Designing a minibinder for an arginine repressor

The target is the arginine repressor from Actinomycetes, and the sequence may cover just one domain of it.

Target sequence: MTPTPMPQTPNARREAIRDILASEQIGSQKELRERLADKGIEVTQATLSRDLVDMRATKVRTAEGSRVYSVPDIDGALTHEGEGGRLRLQKWCQALLVTSILVDHQLVLRTTVGGANLLGSAIDAVRLEEIAGTIAGDDTILVICRSAADARATQKYLMELAEPGQMPDLD

Starting binder: SRRAERRARRELRRLLEHPAAFIPRLMRLKRAALAGGPRVKRAFLRAVRRLIRVSRGDRVVQRHFQWVEASFLAAQ

Modelled complex:
Amino acid sequence: MTPTPMPQTPNARREAIRDILASEQIGSQKELRERLADKGIEVTQATLSRDLVDMRATKVRTAEGSRVYSVPDIDGALTHEGEGGRLRLQKWCQALLVTSILVDHQLVLRTTVGGANLLGSAIDAVRLEEIAGTIAGDDTILVICRSAADARATQKYLMELAEPGQMPDLD
Amino acid sequence: SRRAERRARRELRRLLEHPAAFIPRLMRLKRAALAGGPRVKRAFLRAVRRLIRVSRGDRVVQRHFQWVEASFLAAQ
């Protein structure tokens, strides 16, 4: 079955571009278009070129010498998915996560007041294979996992991250 | 303005460093603005929109502020 193209806002498309450039070494617009297409985002080369200009993308050299697209960090406080996302997830679990309850392949997480949206987004951004996605209210997150075993593993992982001193500060 | 943008960047750092204190305070300000008149509502929206702009490039943080804006608009 061929996926139906998703309607795109410029913001949604630009966020996807930022995500791809943060996690992959992309050296051409053709390659970037292919990665966007893998996410269900269809874009013309002209639109993509305009997006990259608007985002002030540049090419930088990697340690291996290849040239890859990079978008500038506006204030130096930004994190990417991957490594930065896992460190942030630990800190935010410690700050925001209160309890968890297993229900079959699902977790019901409780957070401090107003914390559910931020924590749910941080969980999604780590892209754990066990998790299909999250839905956040004000102080409650529903985590949908792929199986009951995945839900148990995810609960263990998140609750261990929330324990003080579970991982060393990486300075 | 440059002052308002500097203030917004300071608030962004507060979220990053102390989310457990920052988030409830922001939710209280949102509730207060919802109860306020149009001038207070506009001021709140302008402040949140600055936070959205200064958090560009940090997907998780920017989405949090976008959610704050959307939930404020929906509650009106």

Every structure and outcome here is computed rather than measured, so each statement about binding is a prediction from a modeled interface.

What does R63K do in the binder's helix 4?

Result: The mutant ranks about level with the starting design, which stays the incumbent. Arginine and lysine both just graze target N117, and the edit keeps a long, positively charged side chain in place.

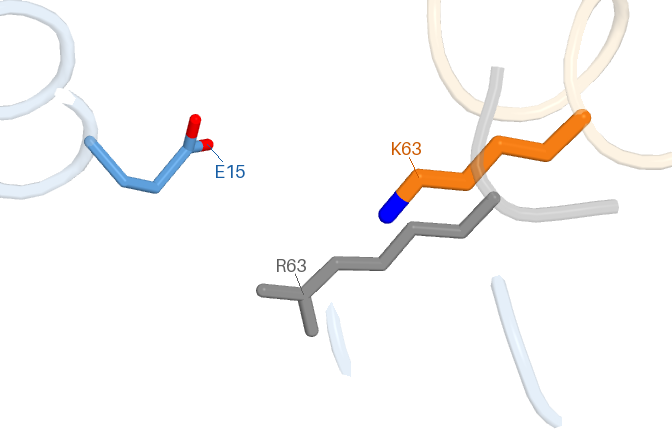
R63K beside target E15, with the old side chain in gray, the new one in orange and target residues in blue. Dashes in these pictures mark polar contacts in a single prediction; the text follows the consensus of the predictions, so the two can differ.

How does H64F, next along helix 4, compare?

Result: Computed binding goes up, and this mutant becomes the incumbent. Both rings lie against target L118, but phenylalanine is less polar and probably makes a better partner for leucine. The gain comes even though binder I23 loses contact with target G115.

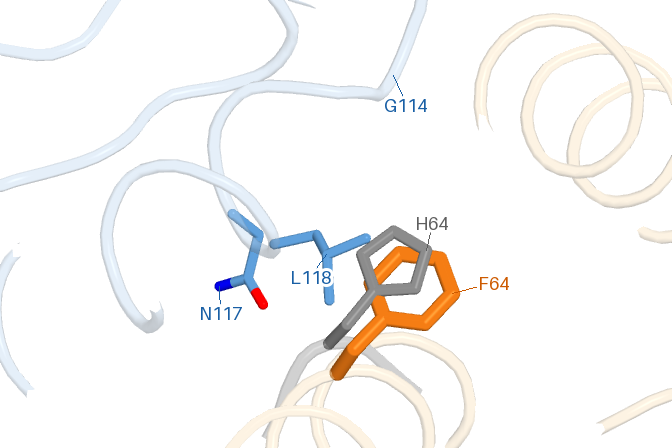
H64F with target G114, N117 and L118.

What happens with V61F, in the same helix?

Result: The predicted effect is strongly negative, and V61 stays. The valine rests against target W92, whereas the mutant cannot be placed reliably on the target. A phenyl ring may be too large for the space beside that tryptophan.

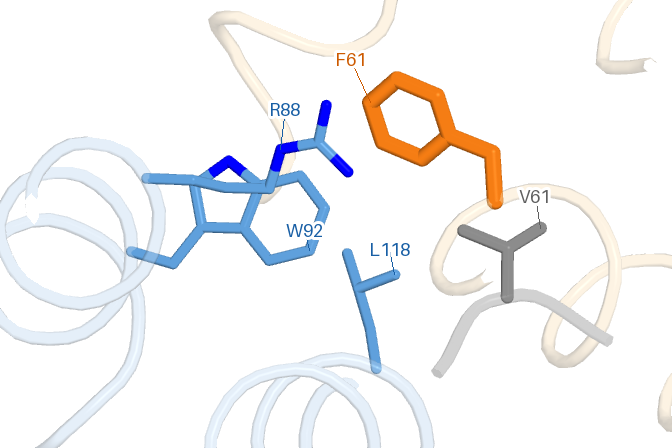
V61F with target R88, W92 and L118.

How does F64L fare?

Result: It ranks far lower, so F64 is retained. Phenylalanine covers target L118, but leucine yields no dependable model of the complex. Since histidine also held this contact, the position seems to need a flat ring, and hydrophobicity alone is not enough.

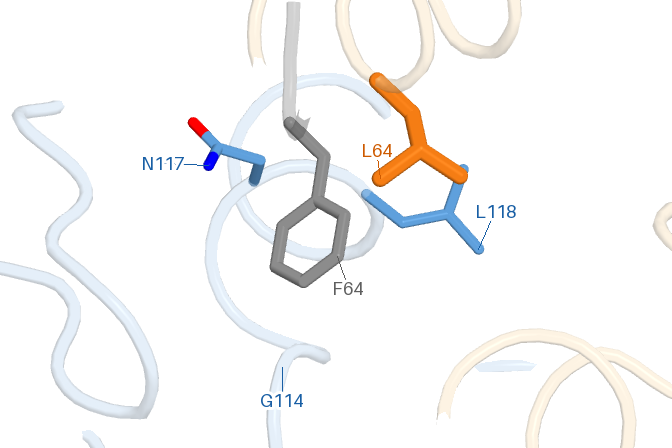
F64L with target G114, N117 and L118.

What about M27I, in helix 2?

Result: Computed binding goes down sharply, and the edit is dropped. Methionine only brushes target G114, and with isoleucine the binding arrangement becomes uncertain. So light a contact does not explain the loss, though a stiff, branched side chain may fit less well than a flexible one.

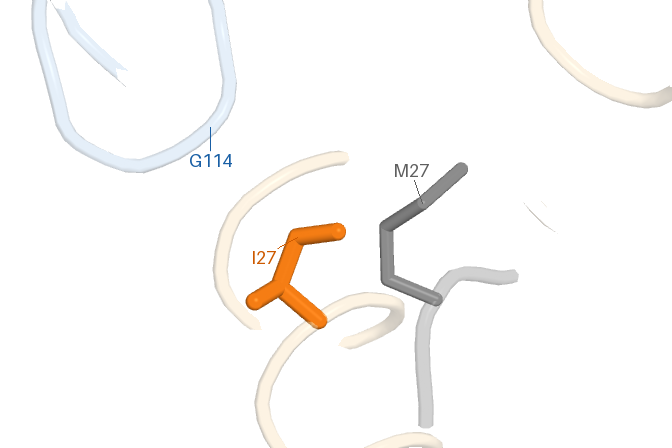
M27I with target G114.

What follows from reversing a helix 4 charge with R59E?

Result: The edit is computed to be favorable and is carried forward. The arginine lay against target E15 and formed a salt bridge with it, but also sat near the like charge of target R127. Glutamate has no lasting target contact. The binder shifts, bringing its L15 and V60 onto target L118 and its P19 onto target A95. Relief of repulsion and the added hydrophobic packing may together outweigh the lost bridge.

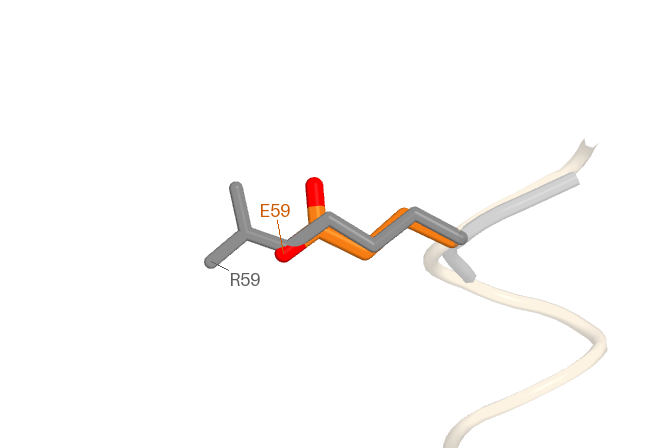
R59E, with the old binder laid onto the new pose and no target residue close enough to draw.

How does P24R, in helix 2, affect the design?

Result: The mutant ranks higher and takes over as incumbent. Proline sat against target V113, which arginine hardly reaches. The binder moves again: its L15 meets target W92 and its L16 makes a backbone hydrogen bond with target K91, although its E59 now nears the like-charged target E15. The benefit probably comes from this repositioning, perhaps because removing proline relaxes the helix.

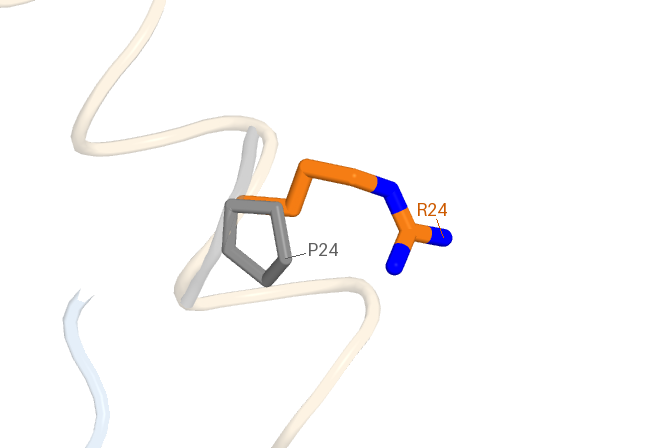
P24R, with the old binder laid onto the new pose and no target residue close enough to draw.

What does F22S do in that same helix?

Result: The predicted effect is large and negative, so F22 stays. Neither side chain makes sustained contact with the target, yet the binder shifts. Its L15 leaves target W92 and L118, and its V60 also leaves L118. The phenylalanine may support the binder's own fold, holding those residues in position.

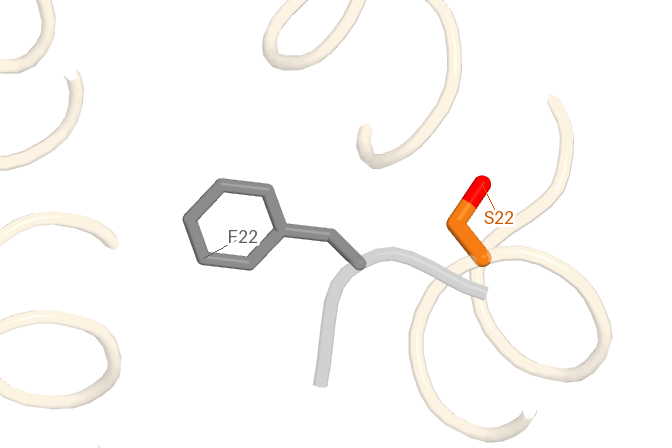
F22S, with no target residue close enough to draw.

What happens to the binder's loop with D58G?

Result: Computed binding is essentially unchanged, and the incumbent stands. Glycine gives up the aspartate's salt bridge with target R88. Binder L16 also loses its hydrogen bond to target K91, while binder L12 gains contact with target I74. The bridge appears dispensable, or else its loss is offset.

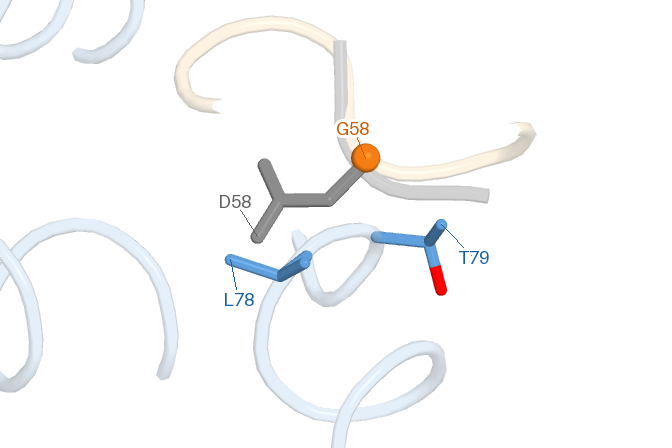
D58G with target L78 and T79, the old binder laid onto the new pose.

And D58Y at the same position?

Result: This mutant ranks lower, and D58 is kept. Tyrosine trades the bridge to target R88 for packing against target D73 and I74, and binder E59 moves away from target E15. Because glycine lost the bridge at no clear cost, the bulky ring is the likelier problem.

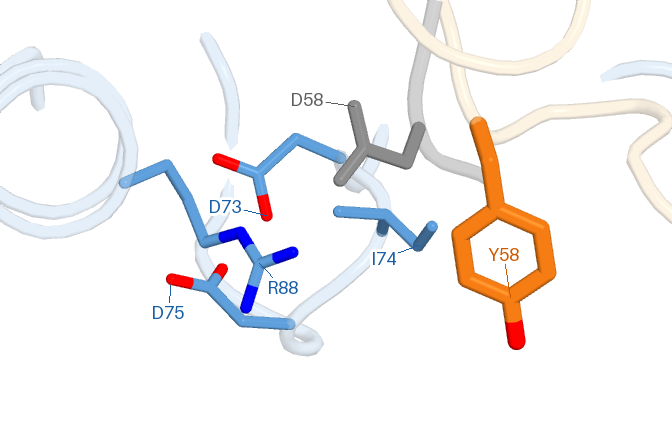
D58Y with target D73, I74, D75 and R88.

How do L16W in helix 1 and V60T in helix 4 fare together?

Result: The pair is computed to be highly unfavorable, and neither edit is kept. Tryptophan preserves leucine's backbone bond to target K91 and contact with W92, and adds packing on R88 and K91. Threonine still meets target S121 and A122 but loses L118. Binder L15 also leaves L118, and binder P19 gains target K91 while losing L96. Weaker cover of the hydrophobic surface is a plausible cause, but the two edits cannot be separated.

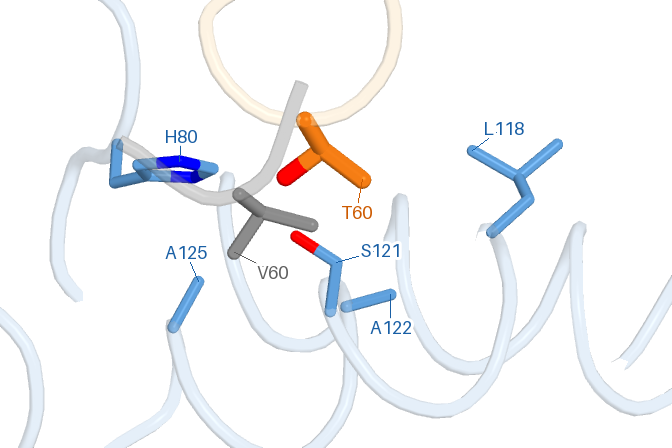
V60T with target H80, L118, S121, A122 and A125.

What is the effect of G57F, in the binder's loop?

Result: Computed binding goes down, so G57 remains. Glycine skims target P72, D73 and I74, while phenylalanine only grazes target L78. The binder shifts and its L12 reaches target I74. The ring finds little to pack against, and the loop may depend on glycine's flexibility.

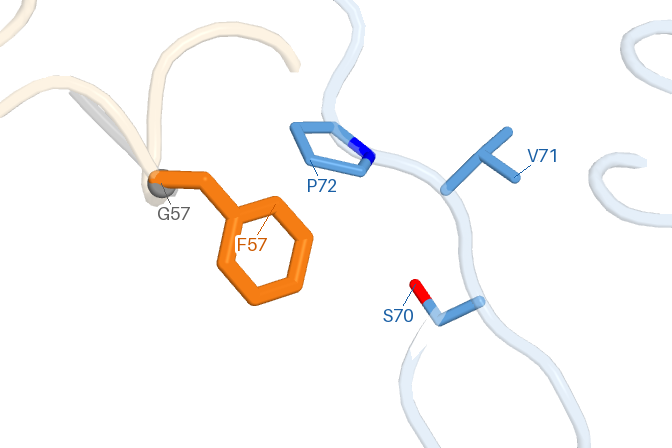
G57F with target S70, V71 and P72, the old binder laid onto the new pose.

How does L16Y combined with R63K compare?

Result: The predicted effect is positive, and both edits enter the incumbent. Tyrosine keeps leucine's backbone bond to target K91 and its packing on W92, which an aromatic ring may suit. Binder R63 had by now formed a salt bridge with target E15, whereas lysine lightly touches target N117 and S121. Binder E59 also no longer sits near E15. R63K alone was neutral, but in an earlier design and pose, so neither edit can take sole credit.

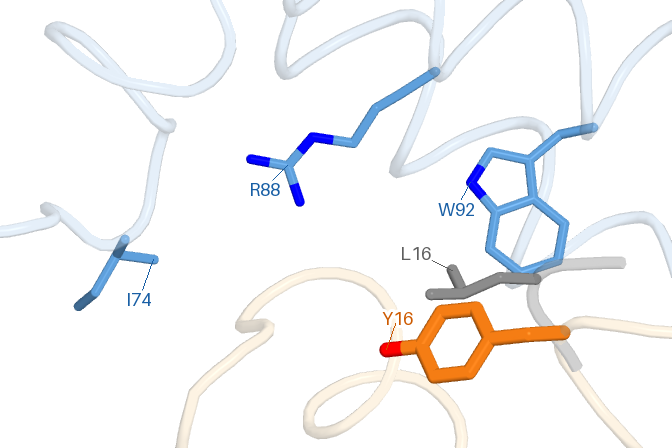
L16Y with target I74, R88 and W92.

What does R56Y do in the binder's loop?

Result: The mutant ranks much lower and is set aside. Binder R56 has no persistent target contact, yet tyrosine leaves the complex without a trustworthy model. The contacts do not explain this.

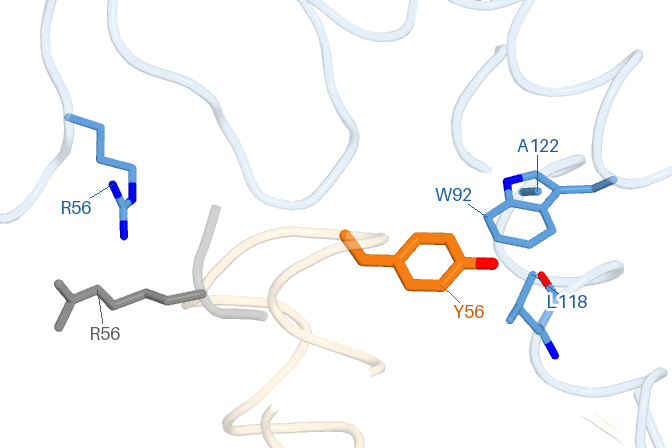
Binder R56Y with target R56, W92, L118 and A122, the variant laid onto the earlier design's pose.

How does P19K, in helix 2, fare?

Result: Computed binding drops steeply, and P19 is retained. Proline nestles against target W92 and A95, while the lysine mutant finds no reliable placement. A long, charged side chain probably suits this snug nonpolar spot poorly.

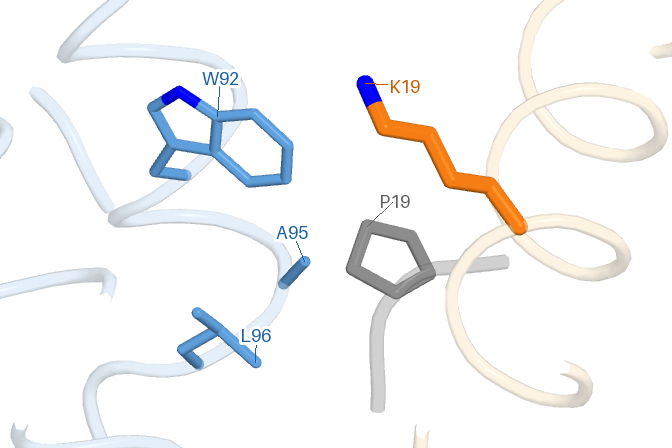
P19K with target W92, A95 and L96, the variant laid onto the earlier design's pose.

The best design overall carries L16Y, P24R, R59E, R63K and H64F. It ranks far higher than the start, and its interface is predicted with confidence.

Final binder: SRRAERRARRELRRLYEHPAAFIRRLMRLKRAALAGGPRVKRAFLRAVRRLIRVSRGDEVVQKFFQWVEASFLAAQ

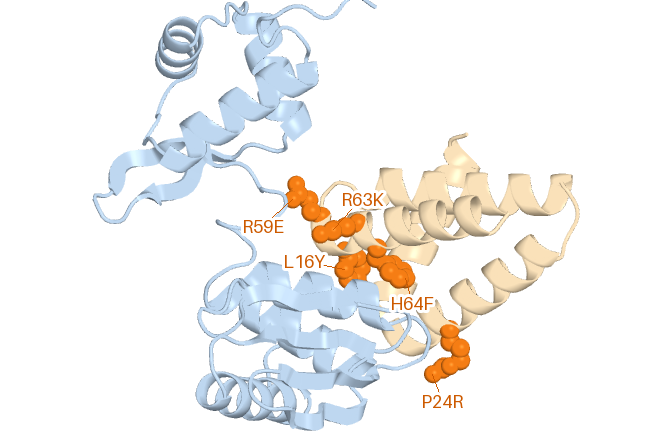
The whole final complex, with the target pale blue, the binder pale orange and the side chains that differ from the start as orange spheres.

The predictions favor a binder that covers the hydrophobic surface around target W92 and L118. Binder L15 spans both, while Y16, P19 and V61 gather on W92, and Y16 adds a backbone bond to target K91. Positions 19 and 61 appear to need compact nonpolar side chains. Target L118 favors an aromatic ring at binder position 64, with phenylalanine the best of those tried, and is also covered by V60, which reaches target S121 and A122. Around this core, binder A20 meets target T112, I23 meets L96 and G114, the flexible M27 meets G114, and W67 meets N117.

Salt bridges seem to matter less than this packing. The predictions prefer glutamate to arginine at binder position 59 and arginine to proline at 24, apparently through how the binder sits. They also favor keeping binder F22 and R56, although neither steadily touches the target. They argue against aromatic rings at loop positions 56 to 58, a bulky ring at 61, leucine at 64, isoleucine at 27, lysine at 19, and the pairing of W16 with T60.